Engineer: The target is a ChaB family protein from Actinomycetes: MTKEARPVASTIQDGAKLYGFIDDRLDEKLREEHPHGREPYADAWRKAHRLQQAHANALSAGDAAAAEHHLQALRDVASEWAGHSG

The starting antibody Fv, with heavy (HC) and light (LC) chains each numbered sequentially, is: VH: EVQLVESGGGLVQPGGSLRLSCAASGFKFSISVYHWVRQAPGKGLEWVAAILAVFGETYYADSVKGRFTISADTSKNTAYLQMNSLRAEDTAVYYCSRYDGIIPMGVWGQGTLVTVSS VL: DIQMTQSPSSLSASVGDRVTITCRASQDTDSTFAWYQQKPGKAPKLLIYSNTNLQSGVPSRFSGSRSGTDFTLTISSLQPEDFATYYCQQSDLFTATFGQGTKVEIK

Co-folded model of the target and the binder:
């Protein structure tokens, strides 16, 4: 603890769990009728996937700070879909 | 149990057409990408095409662009590969596979053989 | 378009050997990489995804790593059931590119 106040290293399962939650929420919404199109859901899904991939690549590079940055971005997307006003 | 079953393979002459099906079962509706991957006799794996079925987005290897069309019917959990203007070099076992967004091609069918020969 | 160059194209090894297979992407990419095992007459089987993660049911003697555009599959102690052909794959969400394969044969 004394050298640096860095977050504890994440694992691939941490990113995969957040992605799975987002995917499930999007899947639920896509079962509804969408007279205005599906593009916002496609955009959210691509963003979540891209962030999960970036998290995995940061872990592979041994860059715990970048990994935490991408994981936090995934958490923010997950929060958007958990607390979605819809 | 998640399963993929390919069908529609057979013998066809050069210039002919064939339609492959990939029927999926054992999972709930979800956003997923269906892939077609082929393997010529004695050769390696070659990616052919992909579709993000819920959104209708399609992608093709250069070797098949303009000749092959991938499509999907999400209500039937089935992906299709329409192959036109077939050539001898399209002879292969065609596999379908499903990418759930995390685990690429974790599930494969057993493949269906397409033979393009005079 | 990404090219995947896999090496060696074949190798001979004995049970118990440490085996390393390397794959190189022609350009850096935000995609992750996967490794597959294929035995004659069978569909490929996923071993490693997201560069380093073992697929469920895959023995821990398999490991994967990434360094930039270089990707490595290691089998720490080769077993009789590991004689097969191995493929790397660069896996973007919508596209995929396979290496040409590495046949691992019994010495």
């Amino acid at each position: 603890m004394t050298k640096e106040a860095r977050p504890v290293a994440s694992t691939i399962q941490d990113g995969a769990k957040l992605y799975g939650f987002i995917d499930d929420r999007l899947d639920e919404k896509l079962r509804e009728e969408h007279p205005h199109g599906r593009e916002p859901y496609a955009d959210a899904w691509r963003k979540a996937h891209r962030l999960q991939q970036a998290h995995a690549n940061a872990l592979s590079a041994g860059d715990a700070a970048a990994a935490e940055h991408h994981l936090q971005a995934l958490r923010d997307v997950a929060s958007e879909w958990a607390g979605h006003s819809g | 149990e998640v399963q993929l079953v390919e069908s529609g393979g057979g013998l066809v002459q050069p210039g002919g057409s064939l339609r492959l099906s990939c029927a999926a079962s054992g999972f709930k509706f979800s956003i997923s990408v269906y892939h077609w991957v082929r393997q010529a006799p004695g050769k390696g794996l070659e990616w052919v095409a992909a579709i993000l079925a819920v959104f209708g987005e399609t992608y093709y290897a250069d070797s098949v662009k303009g000749r092959f069309t991938i499509s999907a019917d999400t209500s039937k959990n089935t992906a299709y590969l329409q192959m036109n203007s077939l050539r001898a070099e399209d002879t292969a076992v065609y596999y379908c596979s499903r990418y759930d967004g995390i685990i690429p091609m974790g599930v494969w069918g057993q493949g269906t053989l397409v033979t393009v020969s005079s | 378009d990404i090219q995947m160059t896999q090496s060696p194209s074949s190798l001979s090894a004995s049970v118990g050997d440490r085996v390393t297979i390397t794959c190189r992407a022609s350009q850096d990419t935000d995609s992750t990489f996967a490794w597959y095992q294929q035995k004659p007459g069978k569909a490929p089987k996923l071993l490693i995804y997201s560069n380093t993660n073992l697929q469920s049911g895959v023995p821990s003697r398999f490991s994967g790593s990434r360094s930039g555009t270089d990707f490595t599959l290691t089998i720490s102690s080769l077993q009789p059931e590991d004689f097969a052909t191995y493929y790397c794959q660069q896996s973007d969400l919508f596209t995929a590119t396979f290496g040409q394969g590495t046949k691992v044969e019994i010495k």

Analyst: All structures and outcomes here come from prediction, not measurement.

Engineer: What does LC T32H do in CDR-L1?

Analyst: It is predicted to impair binding severely. Threonine hydrogen-bonds to target Q53 through both backbone and side chain, whereas histidine only rests against it. The larger ring probably fits poorly here.

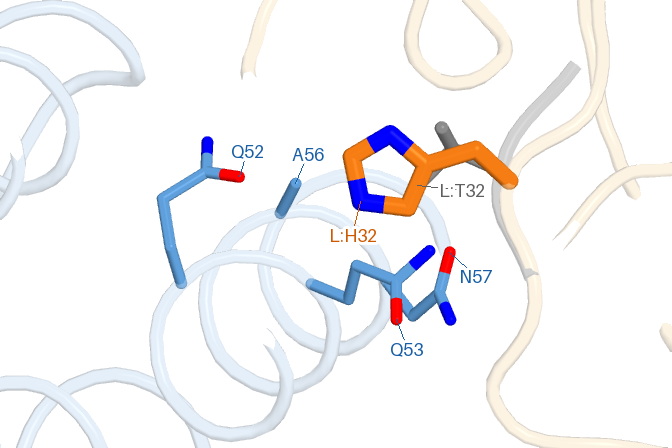
LC T32H, with the old side chain gray, the new one orange, and target Q52, Q53, A56 and N57 blue. Dashes in these pictures mark polar contacts in a single prediction; a bond that most other predictions lack is treated as absent in the text.

Engineer: And HC V33W with LC D30T?

Analyst: The pair scores below the parent, still the starting design. In CDR-H1, tryptophan only grazes target W45, as valine does, and LC position 30 keeps its backbone hydrogen bond to target N57. HC I31 loses contact with target L30, perhaps displaced by the nearby bulk.

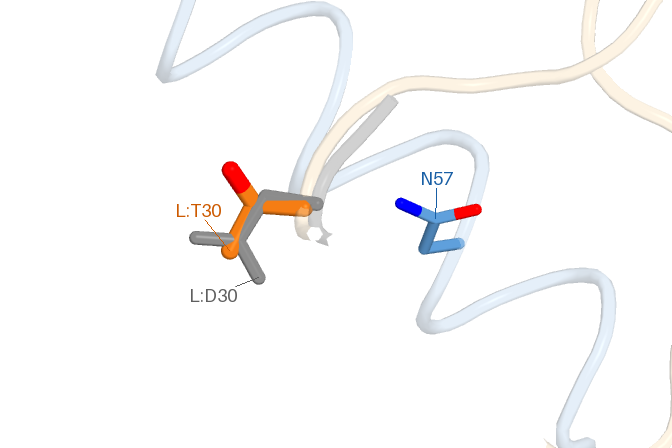
LC D30T beside target N57.

Engineer: What about HC V54Y with LC S31W/T32S?

Analyst: The predicted effect is negative. The CDR-H2 tyrosine still meets target L30 but loses valine's backbone hydrogen bond to target R38. The two LC positions give up their bonds to target N57 and Q53. Any of these losses could contribute.

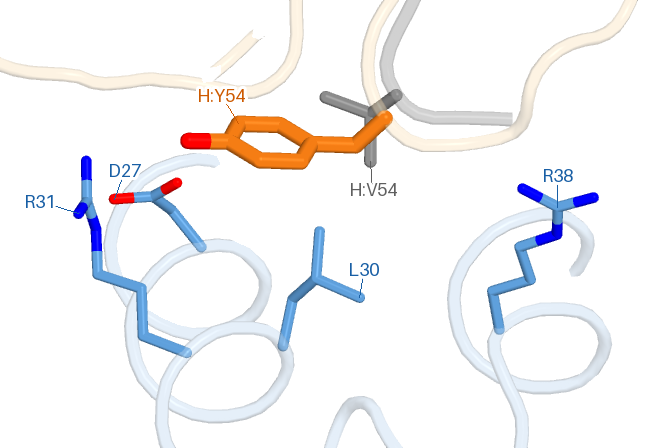
HC V54Y among target D27, L30, R31 and R38.

Engineer: How does HC E57D with LC N53I/L93H fare?

Analyst: It scores level with the parent, which stays. The shorter acid preserves the salt bridge to target R46. LC I53 keeps contact with target I12 but cannot hydrogen-bond to target Q13. In CDR-L3, histidine trades leucine's packing against target W45 and H49 for packing and a hydrogen bond with target R50.

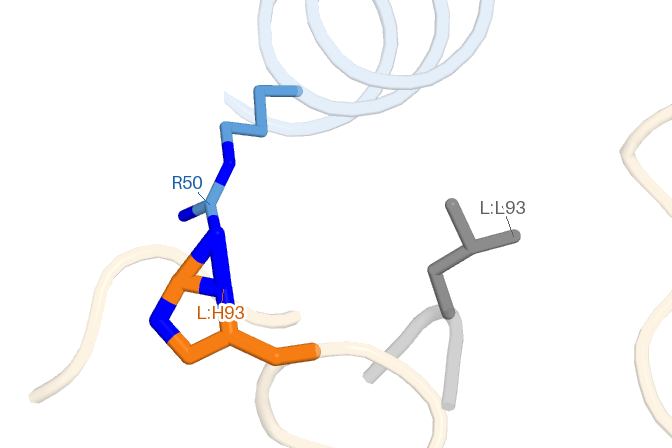
LC L93H near target R50, with the old binder laid onto the new pose.

Engineer: What happens with LC S50I/S91F?

Analyst: The calculation disfavors it. LC position 50, in CDR-L2, shifts from target I12 to A56 and S60, while phenylalanine, like the serine it replaces, hardly reaches target Q53. LC T32 also loses its packing and backbone bond there, so the added bulk may unsettle neighboring loops.

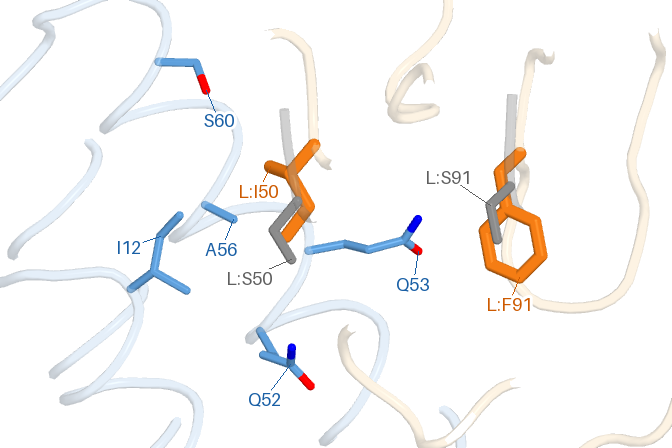
LC S50I/S91F with target I12, Q52, Q53, A56 and S60.

Engineer: And HC Y99F with LC D30G/N53F?

Analyst: Predicted binding is essentially unchanged, and the parent stays. HC F99 meets target H49 without the hydroxyl, and LC G30 keeps the backbone bond to target N57, which needs no side chain. LC F53 stays against target I12 and replaces a hydrogen bond to target Q13 with packing.

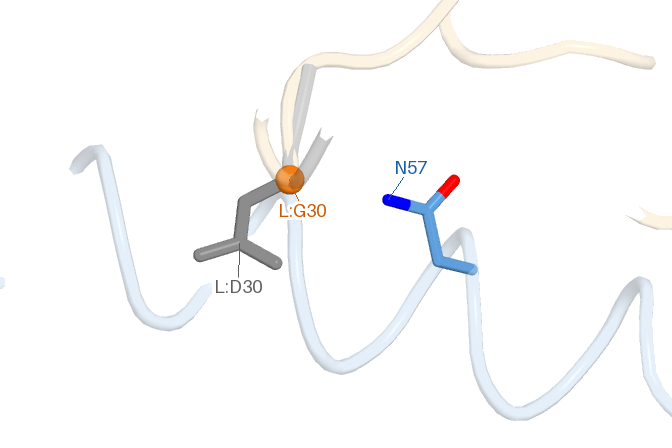
LC D30G beside target N57.

Engineer: What comes of HC I31Y/E57Y with LC T32K?

Analyst: It scores far below the parent. No reliable pose emerges, so the new contacts are unknown. The mutations replace an isoleucine lying against target L30 and W45, an acid paired with target R46, and a threonine bonded to target Q53. Their effects cannot be separated.

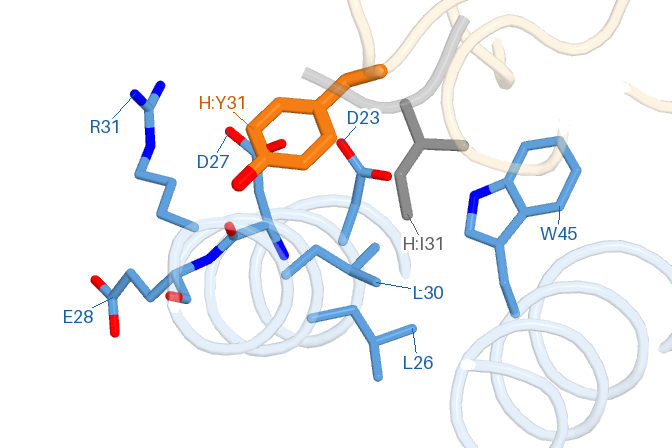
HC I31Y laid onto the parent's pose, with target D23, L26, D27, L30 and W45.

Engineer: What about HC I102V in CDR-H3?

Analyst: It is predicted to boost binding and becomes the parent. One carbon smaller, valine keeps contact with target Y19 and exchanges target A16 for Q52. New hydrogen bonds link the HC D100 backbone to target Y19 and LC S50 to target Q52, although some packing against target H49 and R46 goes. The trim may let the loops settle closer.

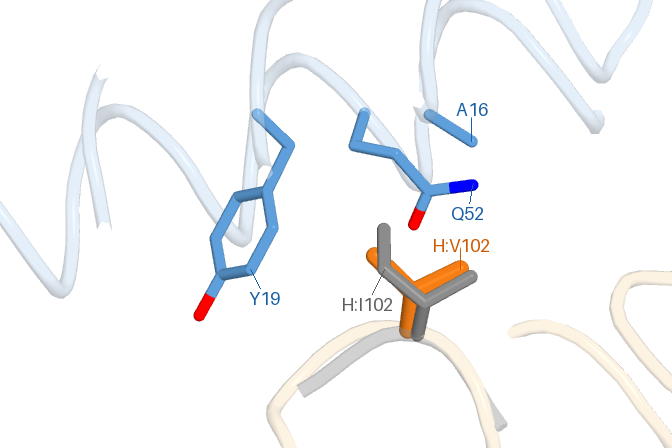
HC I102V with target A16, Y19 and Q52.

Engineer: How does LC D30Y/L93G compare?

Analyst: It scores below the new parent. Tyrosine adds contact with target R50 and keeps the backbone bond to target N57. Glycine, however, gives up leucine's packing against target W45 and H49, and uncovering those rings is a plausible cost.

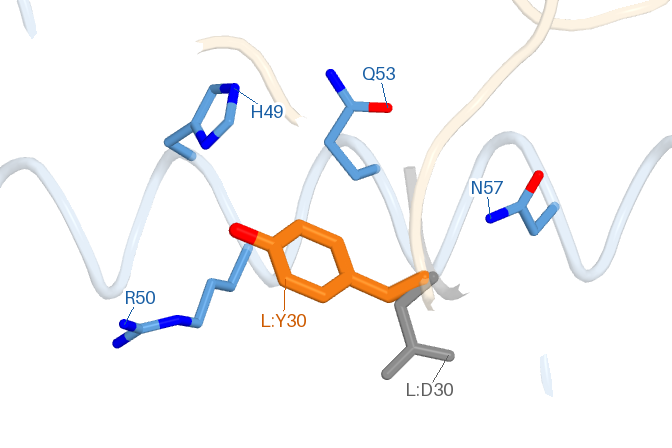
LC D30Y with target H49, R50, Q53 and N57.

Engineer: And LC D30Y/N51A?

Analyst: The predicted effect is neutral, so neither is kept. Tyrosine lies against target R50 and A54 instead of bonding to N57, and the CDR-L2 alanine loses asparagine's hydrogen bonds to target N57 and S60. New bonds from LC T29 to target N57 and HC Y99 to target Q53 may compensate.

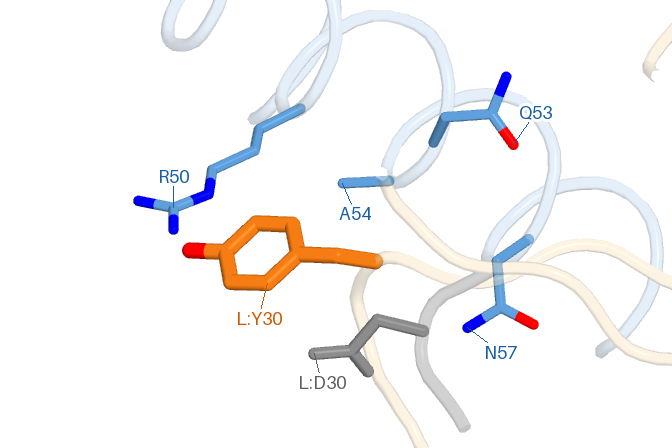
LC D30Y with target R50, Q53, A54 and N57.

Engineer: What does HC L52Y/D100S with LC S31D do?

Analyst: It is predicted to diminish binding. The CDR-H2 tyrosine meets target W45, as leucine does, but HC S100 loses the backbone bond to target Y19, and LC D31 the one to target N57. HC F55 also leaves target Y41, possibly crowded by the new ring.

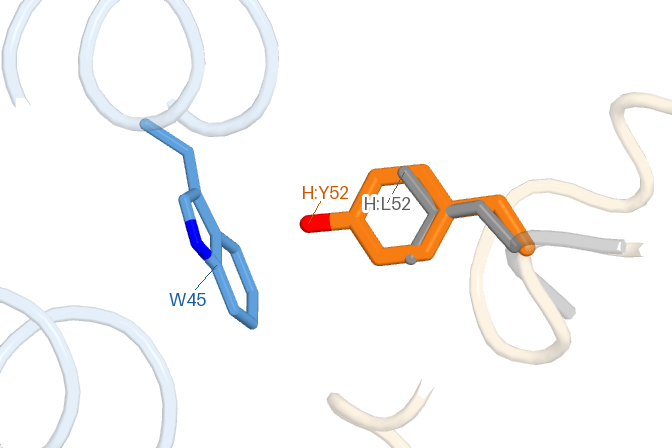
HC L52Y against target W45.

Engineer: What about HC I31Y with LC T32S?

Analyst: The calculation strongly disfavors it. Tyrosine adds target D23 to isoleucine's contacts with target L26, D27, L30 and W45, while serine retains only a side-chain bond to target Q53. Hydrogen bonds to target Y19, Q52 and N57 disappear elsewhere, suggesting that accommodating the ring shifts the interface.

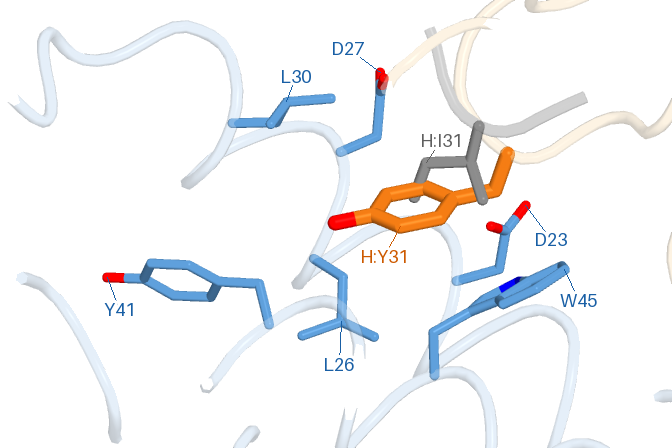
HC I31Y among target D23, L26, D27, L30, Y41 and W45.

Engineer: And HC I31M/D100K with LC T32S?

Analyst: The predicted effect is positive, and all three carry forward. In CDR-H3, lysine reverses the charge and forms a salt bridge with target D23, replacing the backbone bond to target Y19. Flexible methionine lies along target D23, L26, D27 and L30, leaving W45. Serine scarcely reaches target Q53, but HC V102 and LC S50 now engage it.

No mutation can take sole credit, though the charge pairing plausibly helps. Since the previous round shares LC T32S, tyrosine looks the likelier problem there.

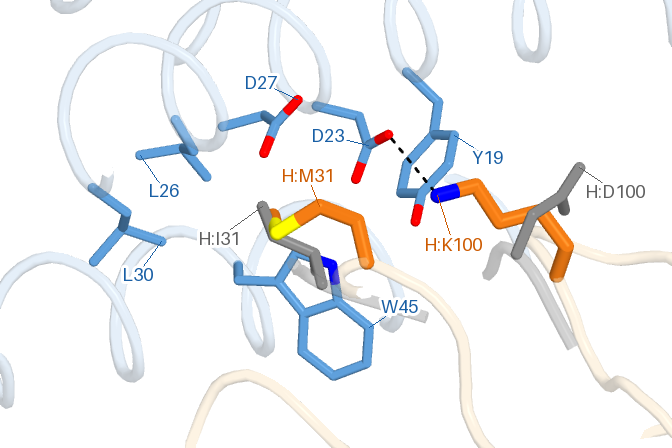
HC I31M/D100K with target Y19, D23, L26, D27, L30 and W45.

Engineer: How does LC S32T/Y49V/S50L fare?

Analyst: It is predicted to diminish binding sharply. Threonine regains a hydrogen bond to target Q53, but leucine gives one up and sits against target A56 and S60. At the framework position, valine loses tyrosine's contact with target I12, probably because it is too short.

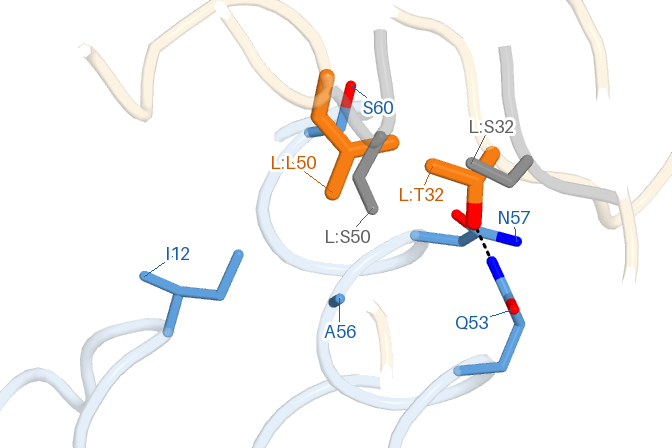
LC S32T/S50L with target I12, Q53, A56, N57 and S60.

Engineer: What happens with HC S30R/A53P?

Analyst: The pair is predicted to improve binding and joins the parent. In CDR-H1, serine's hydrogen bond to target D27 becomes a salt bridge plus a bond to that residue's backbone. Arginine also lies against target R31, despite the like charges of target R31 and R38, and HC K28 gains a salt bridge to target D23. Proline, like alanine, makes no lasting contact, but it may contribute by stiffening CDR-H2.

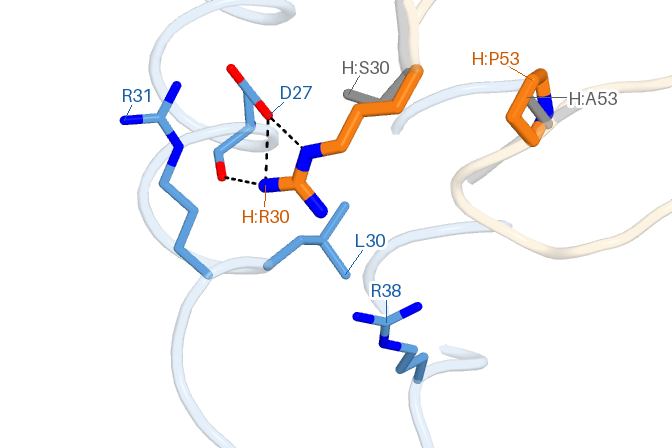
HC S30R/A53P with target D27, L30, R31 and R38.

Engineer: What does LC D30Y do alone?

Analyst: It scores about the same as the parent and is not kept. Either residue makes the backbone bond to target N57. This points to LC L93G as the liability in their earlier pairing, though the parent differs.

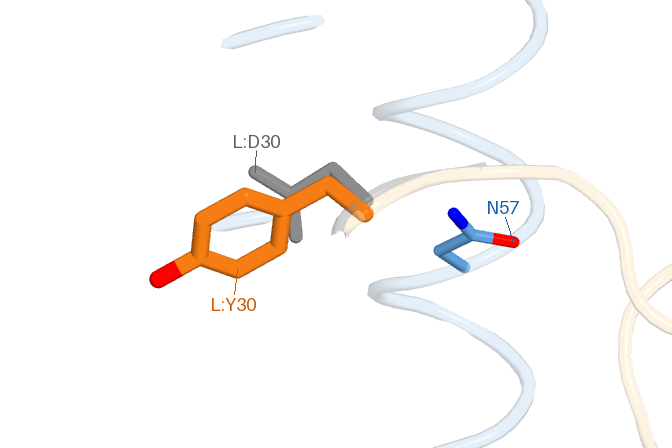
LC D30Y beside target N57.

Engineer: And LC N51A alone?

Analyst: The calculation has no real preference, so the parent stays. Alanine loses the hydrogen bond to target S60, while LC framework residue R66 gains contact there. That bond appears dispensable.

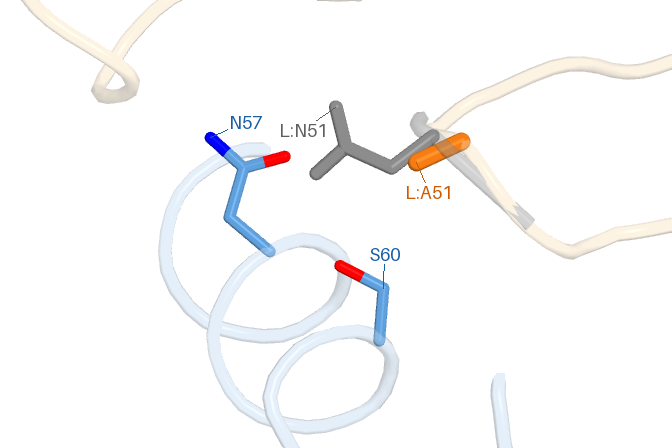
LC N51A with target N57 and S60.

Engineer: Which design is best overall?

Analyst: The one carrying HC S30R/I31M/A53P/D100K/I102V and LC T32S, which scores far above the start and has a confidently predicted interface: VH: EVQLVESGGGLVQPGGSLRLSCAASGFKFRMSVYHWVRQAPGKGLEWVAAILPVFGETYYADSVKGRFTISADTSKNTAYLQMNSLRAEDTAVYYCSRYKGVIPMGVWGQGTLVTVSS VL: DIQMTQSPSSLSASVGDRVTITCRASQDTDSSFAWYQQKPGKAPKLLIYSNTNLQSGVPSRFSGSRSGTDFTLTISSLQPEDFATYYCQQSDLFTATFGQGTKVEIK

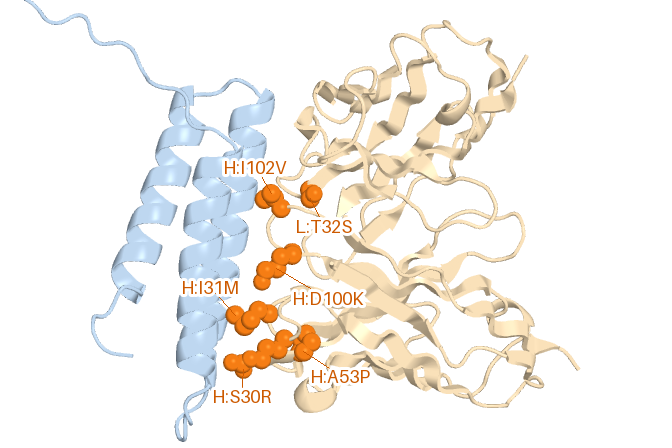
The final complex, with the target pale blue, the binder pale orange and the mutated side chains as orange spheres.

Engineer: What does this target want from a binder?

Analyst: The predictions favor positive side chains at HC 28, 30 and 100, facing the acidic helical patch of target D23, D24 and D27. Beside them, they favor flexible methionine at HC 31 against target L26 and L30, and compact valine at HC 102 against target Q52 and Q53.

The favored design also keeps hydrophobic HC L52, HC F55 and LC L93 around target W45, an acid at HC 57 for target R46, and aromatic LC Y49 on target I12. Small polar residues at LC 31, 32 and 50 appear to suit the helix bearing target Q53 and N57, while LC 30, 51 and 53 tolerate change.

The main thing to avoid is misplaced bulk. The clearest case is histidine at LC 32, but combinations with tyrosine at HC 31 or large hydrophobic residues at LC 31 or 50 are disfavored too, as are those that strip the packing from LC 49 or 93.